# Mutating a nanobody against a TrmB-domain protein

The target is the transcription regulator TrmB N-terminal domain-containing protein from the TACK group.

Target sequence: MAKAANIKRKIQEEELLQILKEKGPLTRTELMEITGVPRTTLYDKLVKLILKGKVRKVPVKGNGRGRPKVYYEVVS

Starting nanobody, numbered sequentially along the chain: QVQLQESGGGLVQAGGSLRLSCAASGSSVRDNPVTWYRQAPGKQREWVATMFRSGRIVYASSVEGRFTLSRDNAKNTVYLQMNSLKPEDTAVYYCNLNRGGVQYWGQGTQVTVSS

Structure prediction before any mutation:
């Protein structure tokens, strides 16, 4: 098993919510770094949490430089 | 094979400072997020701070403003500078490296803050 491809990791909505409660606000890249879950799977779960009103996108403060970052945080 | 070795713990008076080190081998602190946790006797392990690949750092509210993470990629080492220490900071401090969802842990280093 040492040379098997990395297993694609699933994540439950509640687990993702708990990570954001503890360590948020976080970007999708940072969530991927913590969890090892593919970006598209994380996106699907984040969209569901946003639709449920449990998570929101944080507006990016821009100074006109670089690409804006999108953060996710729990709705208080 | 990933190995982590914490060092720098000890006994210090309240208000004092310590710097912990987490030396990694078998994986890069540049490429993988590194997290410090701590555990006091009889308590659950508590998240302290995380450094992401980008260098962005998030801290637990209980330590923000007092603790500072940094890394030295050439030495493959992450440092936790702990200032203004309180008796409540007494714990075993563990370094964690997360590679692709697999977590690697060091053996821990004891920090004791006397009042």
């Amino acid at each position: 098993m040492a040379k098997a491809a990395n297993i694609k990791r699933k994540i439950q909505e509640e687990e993702l919510l708990q990570i954001l409660k503890e360590k948020g606000p976080l970007t999708r890249t940072e969530l991927m770094e913590i969890t090892g879950v593919p970006r598209t799977t994380l996106y699907d779960k984040l969209v569901k949490l946003i639709l449920k009103g449990k998570v929101r996108k944080v507006p990016v403060k821009g100074n006109g430089r670089g690409r804006p970052k999108v953060y996710y945080e729990v709705v208080s | 094979q990933v190995q982590l070795q914490e060092s720098g713990g000890g006994l210090v008076q309240a208000g004092g400072s310590l710097r912990l080190s987490c030396a990694a081998s078998g994986s890069s602190v540049r490429d993988n997020p590194v997290t410090w946790y701590r555990q006091a006797p009889g308590k659950q392990r508590e998240w302290v701070a995380t450094m992401f690949r980008s260098g962005r750092i998030v801290y637990a509210s209980s330590v923000e403003g007092r603790f500072t993470l940094s890394r030295d990629n050439a030495k493959n080492t992450v440092y936790l500078q702990m200032n203004s220490l309180k008796p409540e900071d007494t714990a075993v401090y563990y370094c964690n490296l997360n590679r692709g969802g697999v977590q690697y842990w060091g053996q821990g280093t004891q920090v004791t803050v006397s009042s």

All structures and binding effects described here are computed, and none has been measured.

## 1. R53S+V58L+N98Y+Q103D

This variant is a far poorer predicted binder than the starting design, our first reference. In the reference, binder R53 in CDR2 makes a backbone hydrogen bond to target E33, and binder N98 in CDR3 bonds to the backbone of target I34. Binder V58 and Q103 contribute little contact. The variant has no reliable pose, so although the two hydrogen-bonding positions are natural suspects, no single mutation can be blamed.

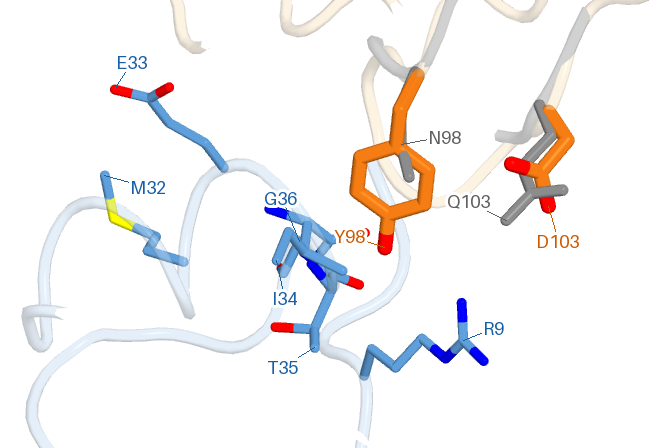
N98Y+Q103D laid onto the reference pose, with old side chains in gray, new ones in orange, and target R9 and M32 to G36 in blue. The close-ups each come from a single predicted structure, whose polar contacts are dashed; the text counts only contacts that most of the models share.

## 2. N98D

N98D alone underperforms heavily in silico. The nanobody adopts a different pose, with D98 grazing the target's V58 and P59 instead of bonding to its I34. Aspartate has nearly the shape of asparagine but cannot donate a hydrogen bond to a backbone carbonyl, and that loss, along with the new charge, may explain the result.

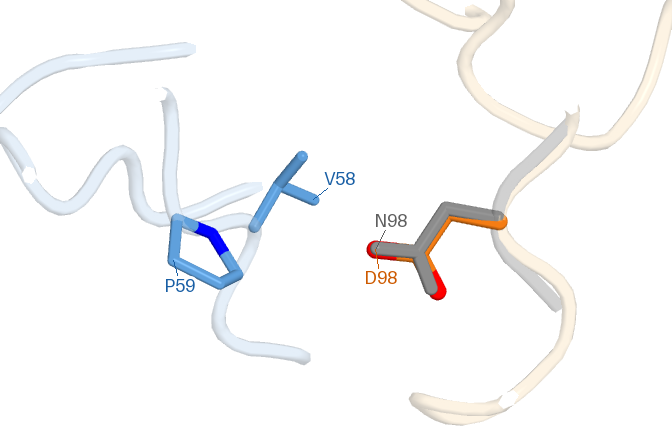
N98D near target V58 and P59, with the old binder laid onto the new pose.

## 3. P33S+F52V+R53S+R56S

Together these mutations make a much poorer predicted binder. In the reference, binder P33 rests on target E33, while binder F52 covers target L26, E30, E33 and I34. Binder R56 forms a salt bridge with target E30, bonds to the backbone of P25 and lies against Y71. Shrinking all of these along with binder R53 probably strips away too much interface, and no dependable pose remains.

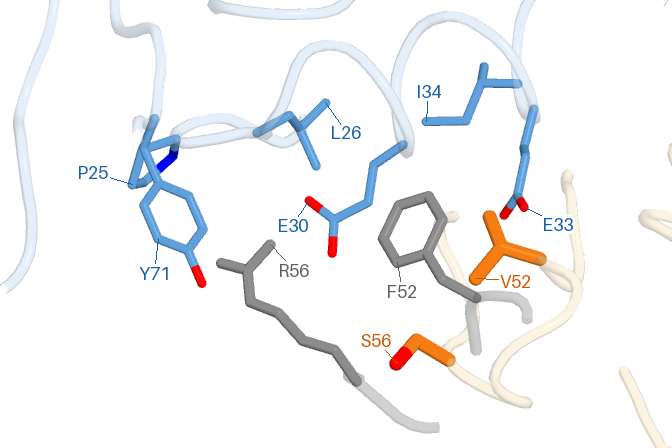
F52V+R56S with target P25, L26, E30, E33, I34 and Y71.

## 4. N98E

With N98E, the design underperforms in silico by a wide margin and cannot be placed reliably on the target. Glutamate, like aspartate, lacks the amide donor that presumably serves the backbone of target I34. It would also bring negative charge near target E33. The starting design remains the reference.

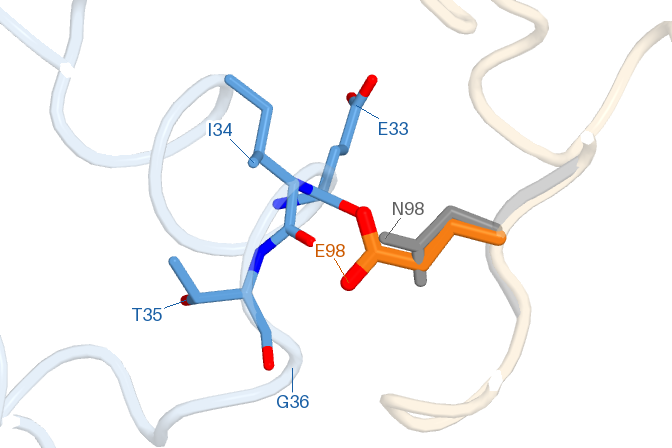
N98E laid onto the reference pose beside target E33, I34, T35 and G36.

## 5. P33A+R53F+G100Q+G101S

This combination is a far poorer predicted binder. It alters binder P33 and R53, which both engage target E33, and replaces two CDR3 glycines that skim the target around G36. With no trustworthy pose for the variant, we cannot tell whether the trouble lies at those contacts or in the shape of the loop.

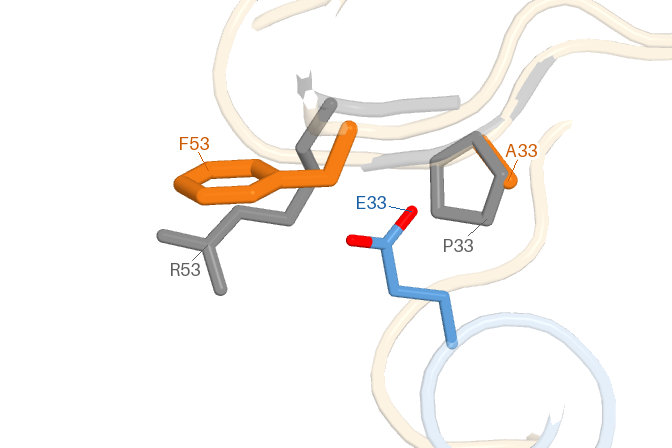
R53F+P33A laid onto the reference pose around target E33.

## 6. G100Y

G100Y outperforms the reference in silico. Where the glycine only brushes target G36, the tyrosine lies against target M32 and E33. Binder N98 also settles against target I34, although binder F52 loses its contact with target E33.

An aromatic ring suits a methionine side chain and the aliphatic stem of a glutamate, so the gain plausibly comes from covering more of this helix. G100Y is carried forward in the new reference.

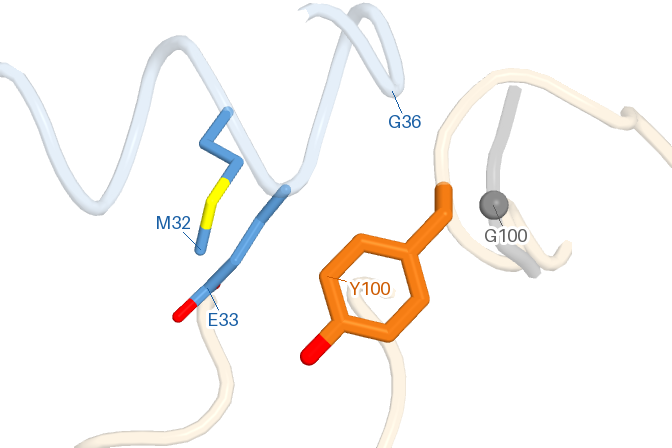
G100Y with target M32, E33 and G36.

## 7. G101Y

Adding G101Y gives a much poorer predicted binder. Binder G101 sits lightly along target E33 to G36. The tyrosine does press on G36, but the pose shifts: binder F52 regains target E33, while binder N98 loses its packing against target I34. There may be too little room here for a ring unless the rest of the nanobody moves.

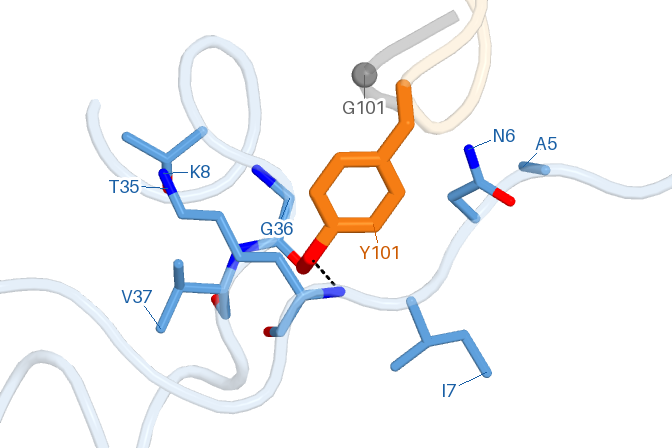
G101Y near target A5 to K8 and T35 to V37, with the old binder laid onto the new pose.

## 8. R53K+V58L+N98G+G101N

The variant underperforms severely in silico, and no convincing pose emerges. It removes the binder N98 side chain that holds target I34 and adds one at the neighbouring binder position 101. The changes to binder R53, on target E33, and binder V58, near target K23, are chemically milder, but their effects cannot be separated out.

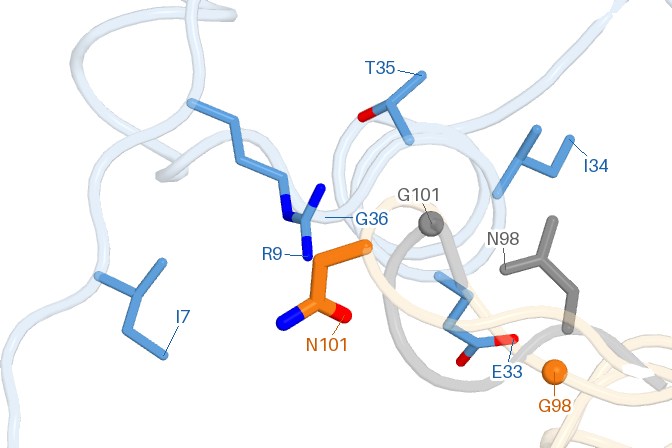
G101N+N98G laid onto the reference pose near target I7, R9 and E33 to G36.

## 9. N98G

On its own, N98G makes a poorer predicted binder. Glycine gives up both the hydrogen bond and the packing with target I34 and finds no lasting contact in return. The penalty is smaller than in variant 8, so the other mutations there appear to add harm of their own.

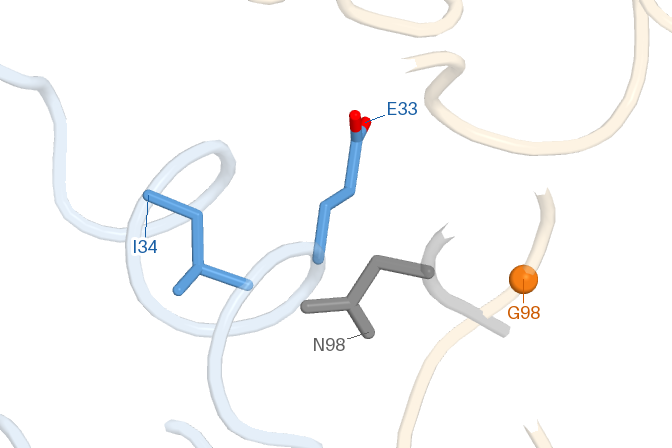
N98G with target E33 and I34.

## 10. G101L

G101L underperforms the reference in silico. Leucine replaces the glycine's light touch with real contacts on target I7 and G36, but again the pose shifts. Binder F52 picks up target E33, and binder N98 lets go of target I34 to bond with the backbone of E33. As with tyrosine, bulk at 101 seems to buy local contact at the cost of disturbing N98.

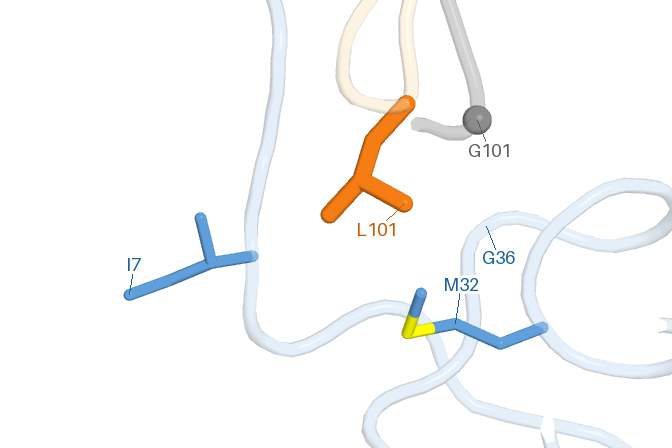
G101L near target I7, M32 and G36, with the old binder laid onto the new pose.

## 11. T50Y+F52Y+R56Y+Y100T

These mutations yield a far poorer predicted binder, with no well-defined pose. Tyrosine cannot reproduce the salt bridge from binder R56 to target E30, and threonine offers much less surface than binder Y100 to target M32 and E33. The variant also adds a hydroxyl to binder F52 and bulk at binder T50, near target K23. Any of these could contribute.

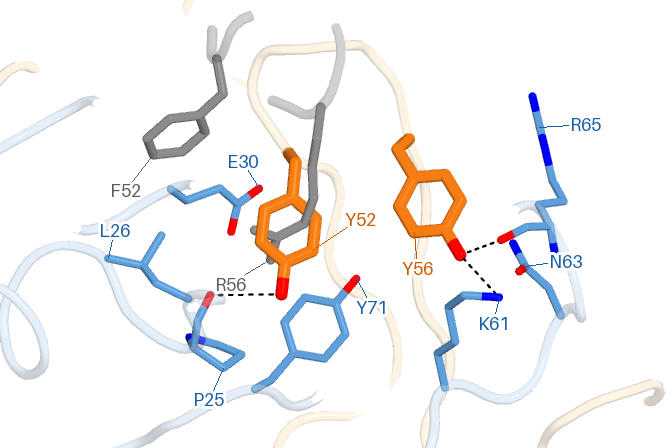
R56Y+F52Y with target residues including P25, L26, E30 and Y71.

## 12. F52V

F52V by itself underperforms drastically in silico. In the reference, the phenyl ring spans target L26, E30 and I34, whereas the valine variant has no reliable placement. Valine is hydrophobic too, so the patch probably needs the reach and flat face of the ring as well as its nonpolar character.

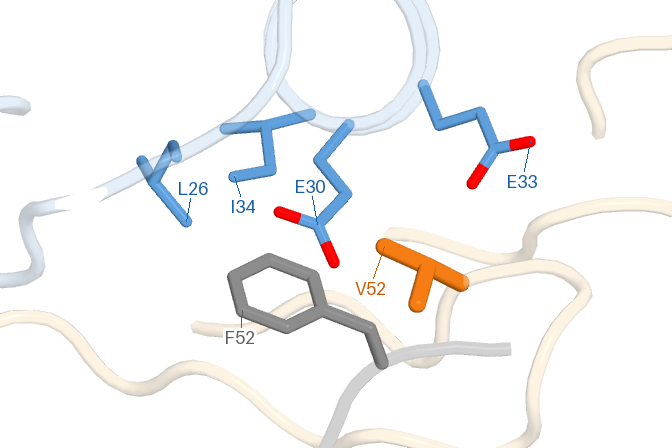
F52V with target L26, E30, E33 and I34.

## 13. P33R+F52R+R56N+N98W

Here the result is a much poorer predicted binder. The mutations affect binder contacts from target P25 and Y71 across to E33 and I34, and the pose becomes uncertain. A charge in place of binder F52 should suit target L26 and I34 poorly, though losing the polar contacts of binder R56 and N98 could matter as much.

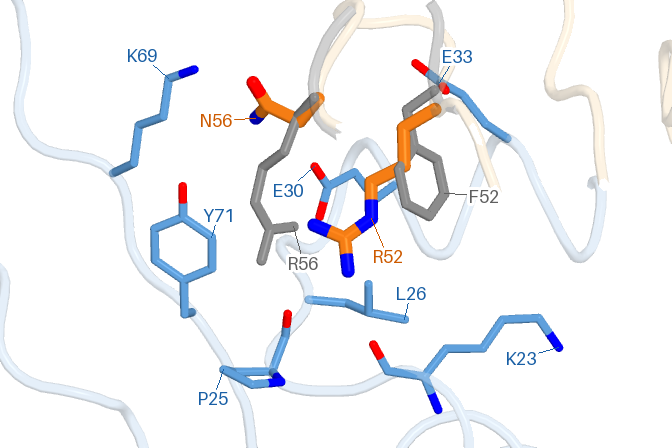
F52R+R56N laid onto the reference pose, with target residues including P25, L26, E30, E33 and Y71.

## 14. F52S

F52S underperforms in silico by a large margin and leaves no credible pose. A small, polar serine has little to offer the surface of target L26, E30 and I34 that phenylalanine covers. Taken with F52V, this points to the ring as an anchor of the modelled interface.

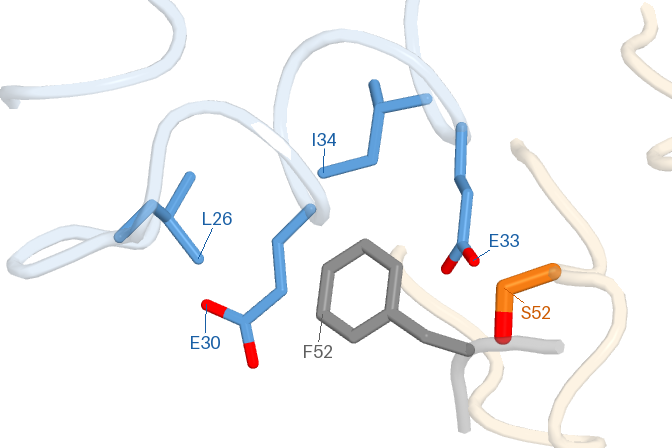
F52S with target L26, E30, E33 and I34.

## 15. P33N

The P33N variant is a far poorer predicted binder. The binder's proline sits against target E33, which the asparagine scarcely reaches. The pose shifts, binder R53 loses its backbone hydrogen bond to target E33, and binder N98 no longer packs against target I34. A nonpolar residue at this CDR1 position may help to seat the other loops. The reference still carries only G100Y.

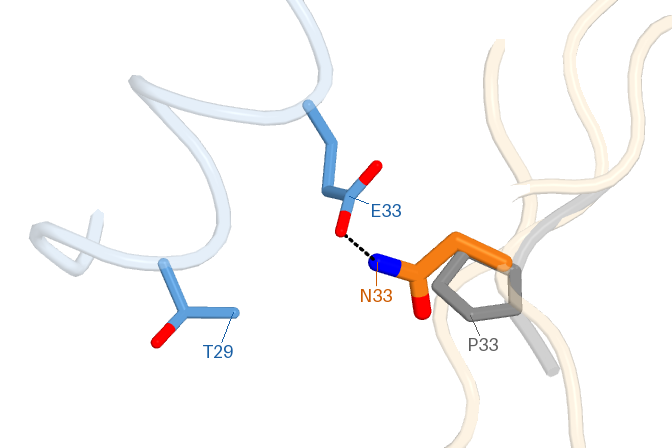
P33N near target T29 and E33, with the old binder laid onto the new pose.

## 16. P33L+T50E+Y100F+V102Y

This set outperforms the reference in silico, and all four mutations are carried forward. Binder L33 keeps the proline's contact with target E33 and extends to I34. Binder E50 packs against target K23 and forms a salt bridge with it, where threonine hardly makes contact. Binder F100 covers target M32 and E33 as tyrosine does, suggesting that this packing needs no hydroxyl. Binder Y102 reaches target I7 from a position with no stable contact before.

Elsewhere, binder F52 regains target E33, and binder N98 loses its packing on target I34 while keeping the hydrogen bond. The added nonpolar contact and the charge pair are both plausible gains, but no mutation can be credited individually.

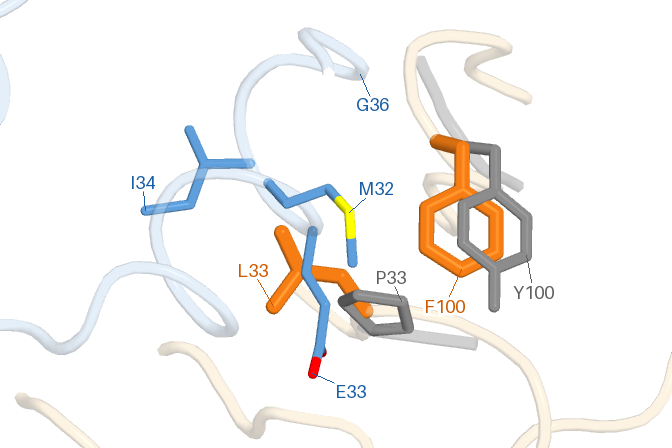
Y100F+P33L near target M32, E33, I34 and G36, with the old binder laid onto the new pose.

## 17. R56K+N98W+F100I+Y102N

Against the new reference, this is a much poorer predicted binder with no dependable pose. Lysine keeps the charge of binder R56 but lacks the branched guanidinium that can engage target E30 and the P25 backbone together. Tryptophan replaces the small amide bonded to target I34, and the rings facing target M32, E33 and I7 are gone. Their separate costs are unknown.

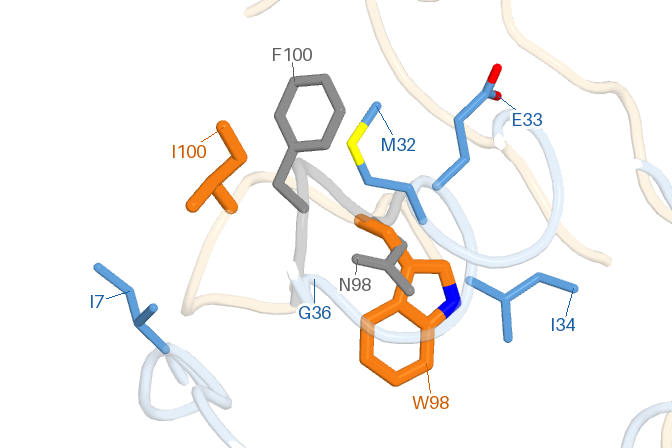
N98W+F100I laid onto the reference pose beside target I7, M32, E33, I34 and G36.

## 18. L33P+E50T+V58L+Y102T

This variant, which restores two starting residues, underperforms greatly in silico. Binder P33 contacts target E33 but not I34, binder T50 loses the salt bridge to target K23, and binder T102 only skims target A4, A5 and I7. Binder L58 stays peripheral. In addition, binder R56 leaves target Y71, and binder N98 loses its hydrogen bond to target I34.

New contacts form at the target's N-terminus: binder L4 meets target A2, binder Y104 meets target A4, and binder Q103 bonds backbone to backbone with target A5. They apparently do not compensate for the losses at the centre of the site.

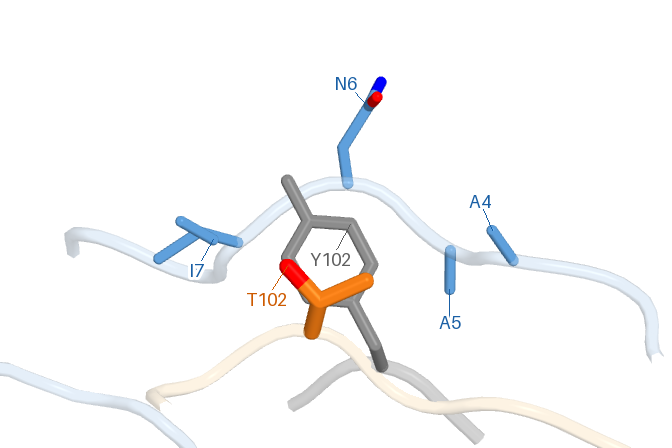
Y102T with target A4, A5, N6 and I7.

## 19. L33R+R56V+V58E+F100H

A far poorer predicted binder results, and its pose is unresolved. Polar side chains replace binder L33 and F100, which cover target M32 to I34. Valine cannot make the salt bridge or hydrogen bond of binder R56, and binder position 58 gains a charge near target K23. Several of these changes look costly, but the variant does not distinguish among them.

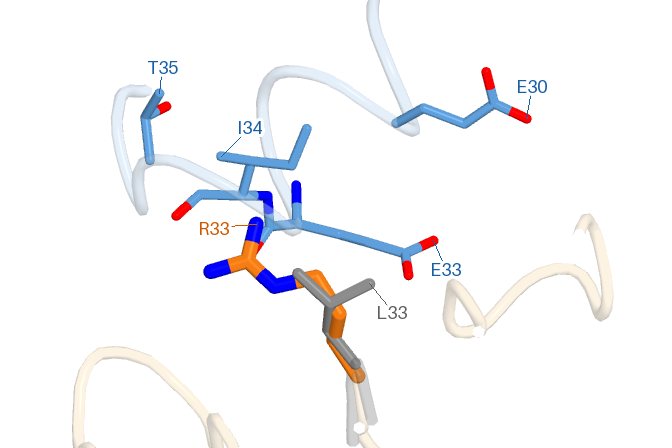
L33R laid onto the reference pose near target E30, E33, I34 and T35.

## The resulting design and what the target favors

The best design is variant 16, which carries P33L+T50E+G100F+V102Y relative to the start. It is a far better predicted binder than the starting nanobody, although its interface is modelled with only moderate confidence.

Final sequence: QVQLQESGGGLVQAGGSLRLSCAASGSSVRDNLVTWYRQAPGKQREWVAEMFRSGRIVYASSVEGRFTLSRDNAKNTVYLQMNSLKPEDTAVYYCNLNRFGYQYWGQGTQVTVSS

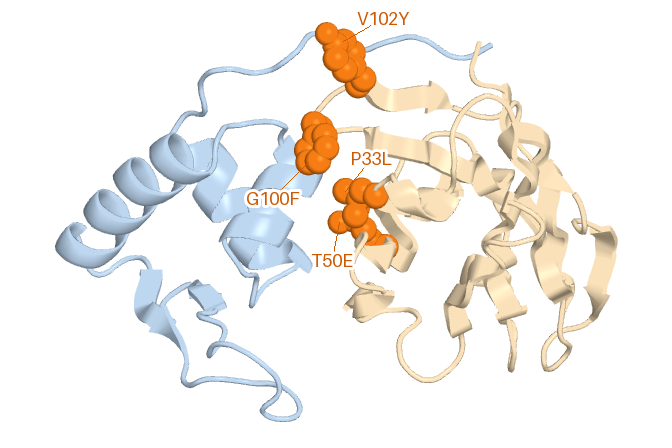
The whole final complex, with the target in pale blue, the binder in pale orange and the side chains that differ from the start as orange spheres.

The predictions favor a binder centred on the target helix bearing E30, M32, E33 and I34. Single mutations give the clearest evidence. They support phenylalanine at binder position 52 over target L26 and I34, asparagine at binder 98 bonded to the I34 backbone, and an aromatic ring at binder 100 against target M32 and E33. Binder position 33 appears to prefer a nonpolar residue, proline or leucine, and position 101 does best as glycine among the residues tried.

Other preferences rest on modelled contacts and combined mutations, so they are less certain. These are binder R56 paired with target E30, binder E50 paired with target K23, binder R53 against target E33, and binder Y102 on target I7. Binder W47, Q103 and Y104 complete the footprint on target K23, A5 and A2, respectively.

The predictions disfavor shrinking binder F52, putting an acid or glycine at 98, introducing asparagine at 33, and adding bulk at 101. They favor extending contact from the surrounding positions while the F52 packing and the N98 hydrogen bond stay in place.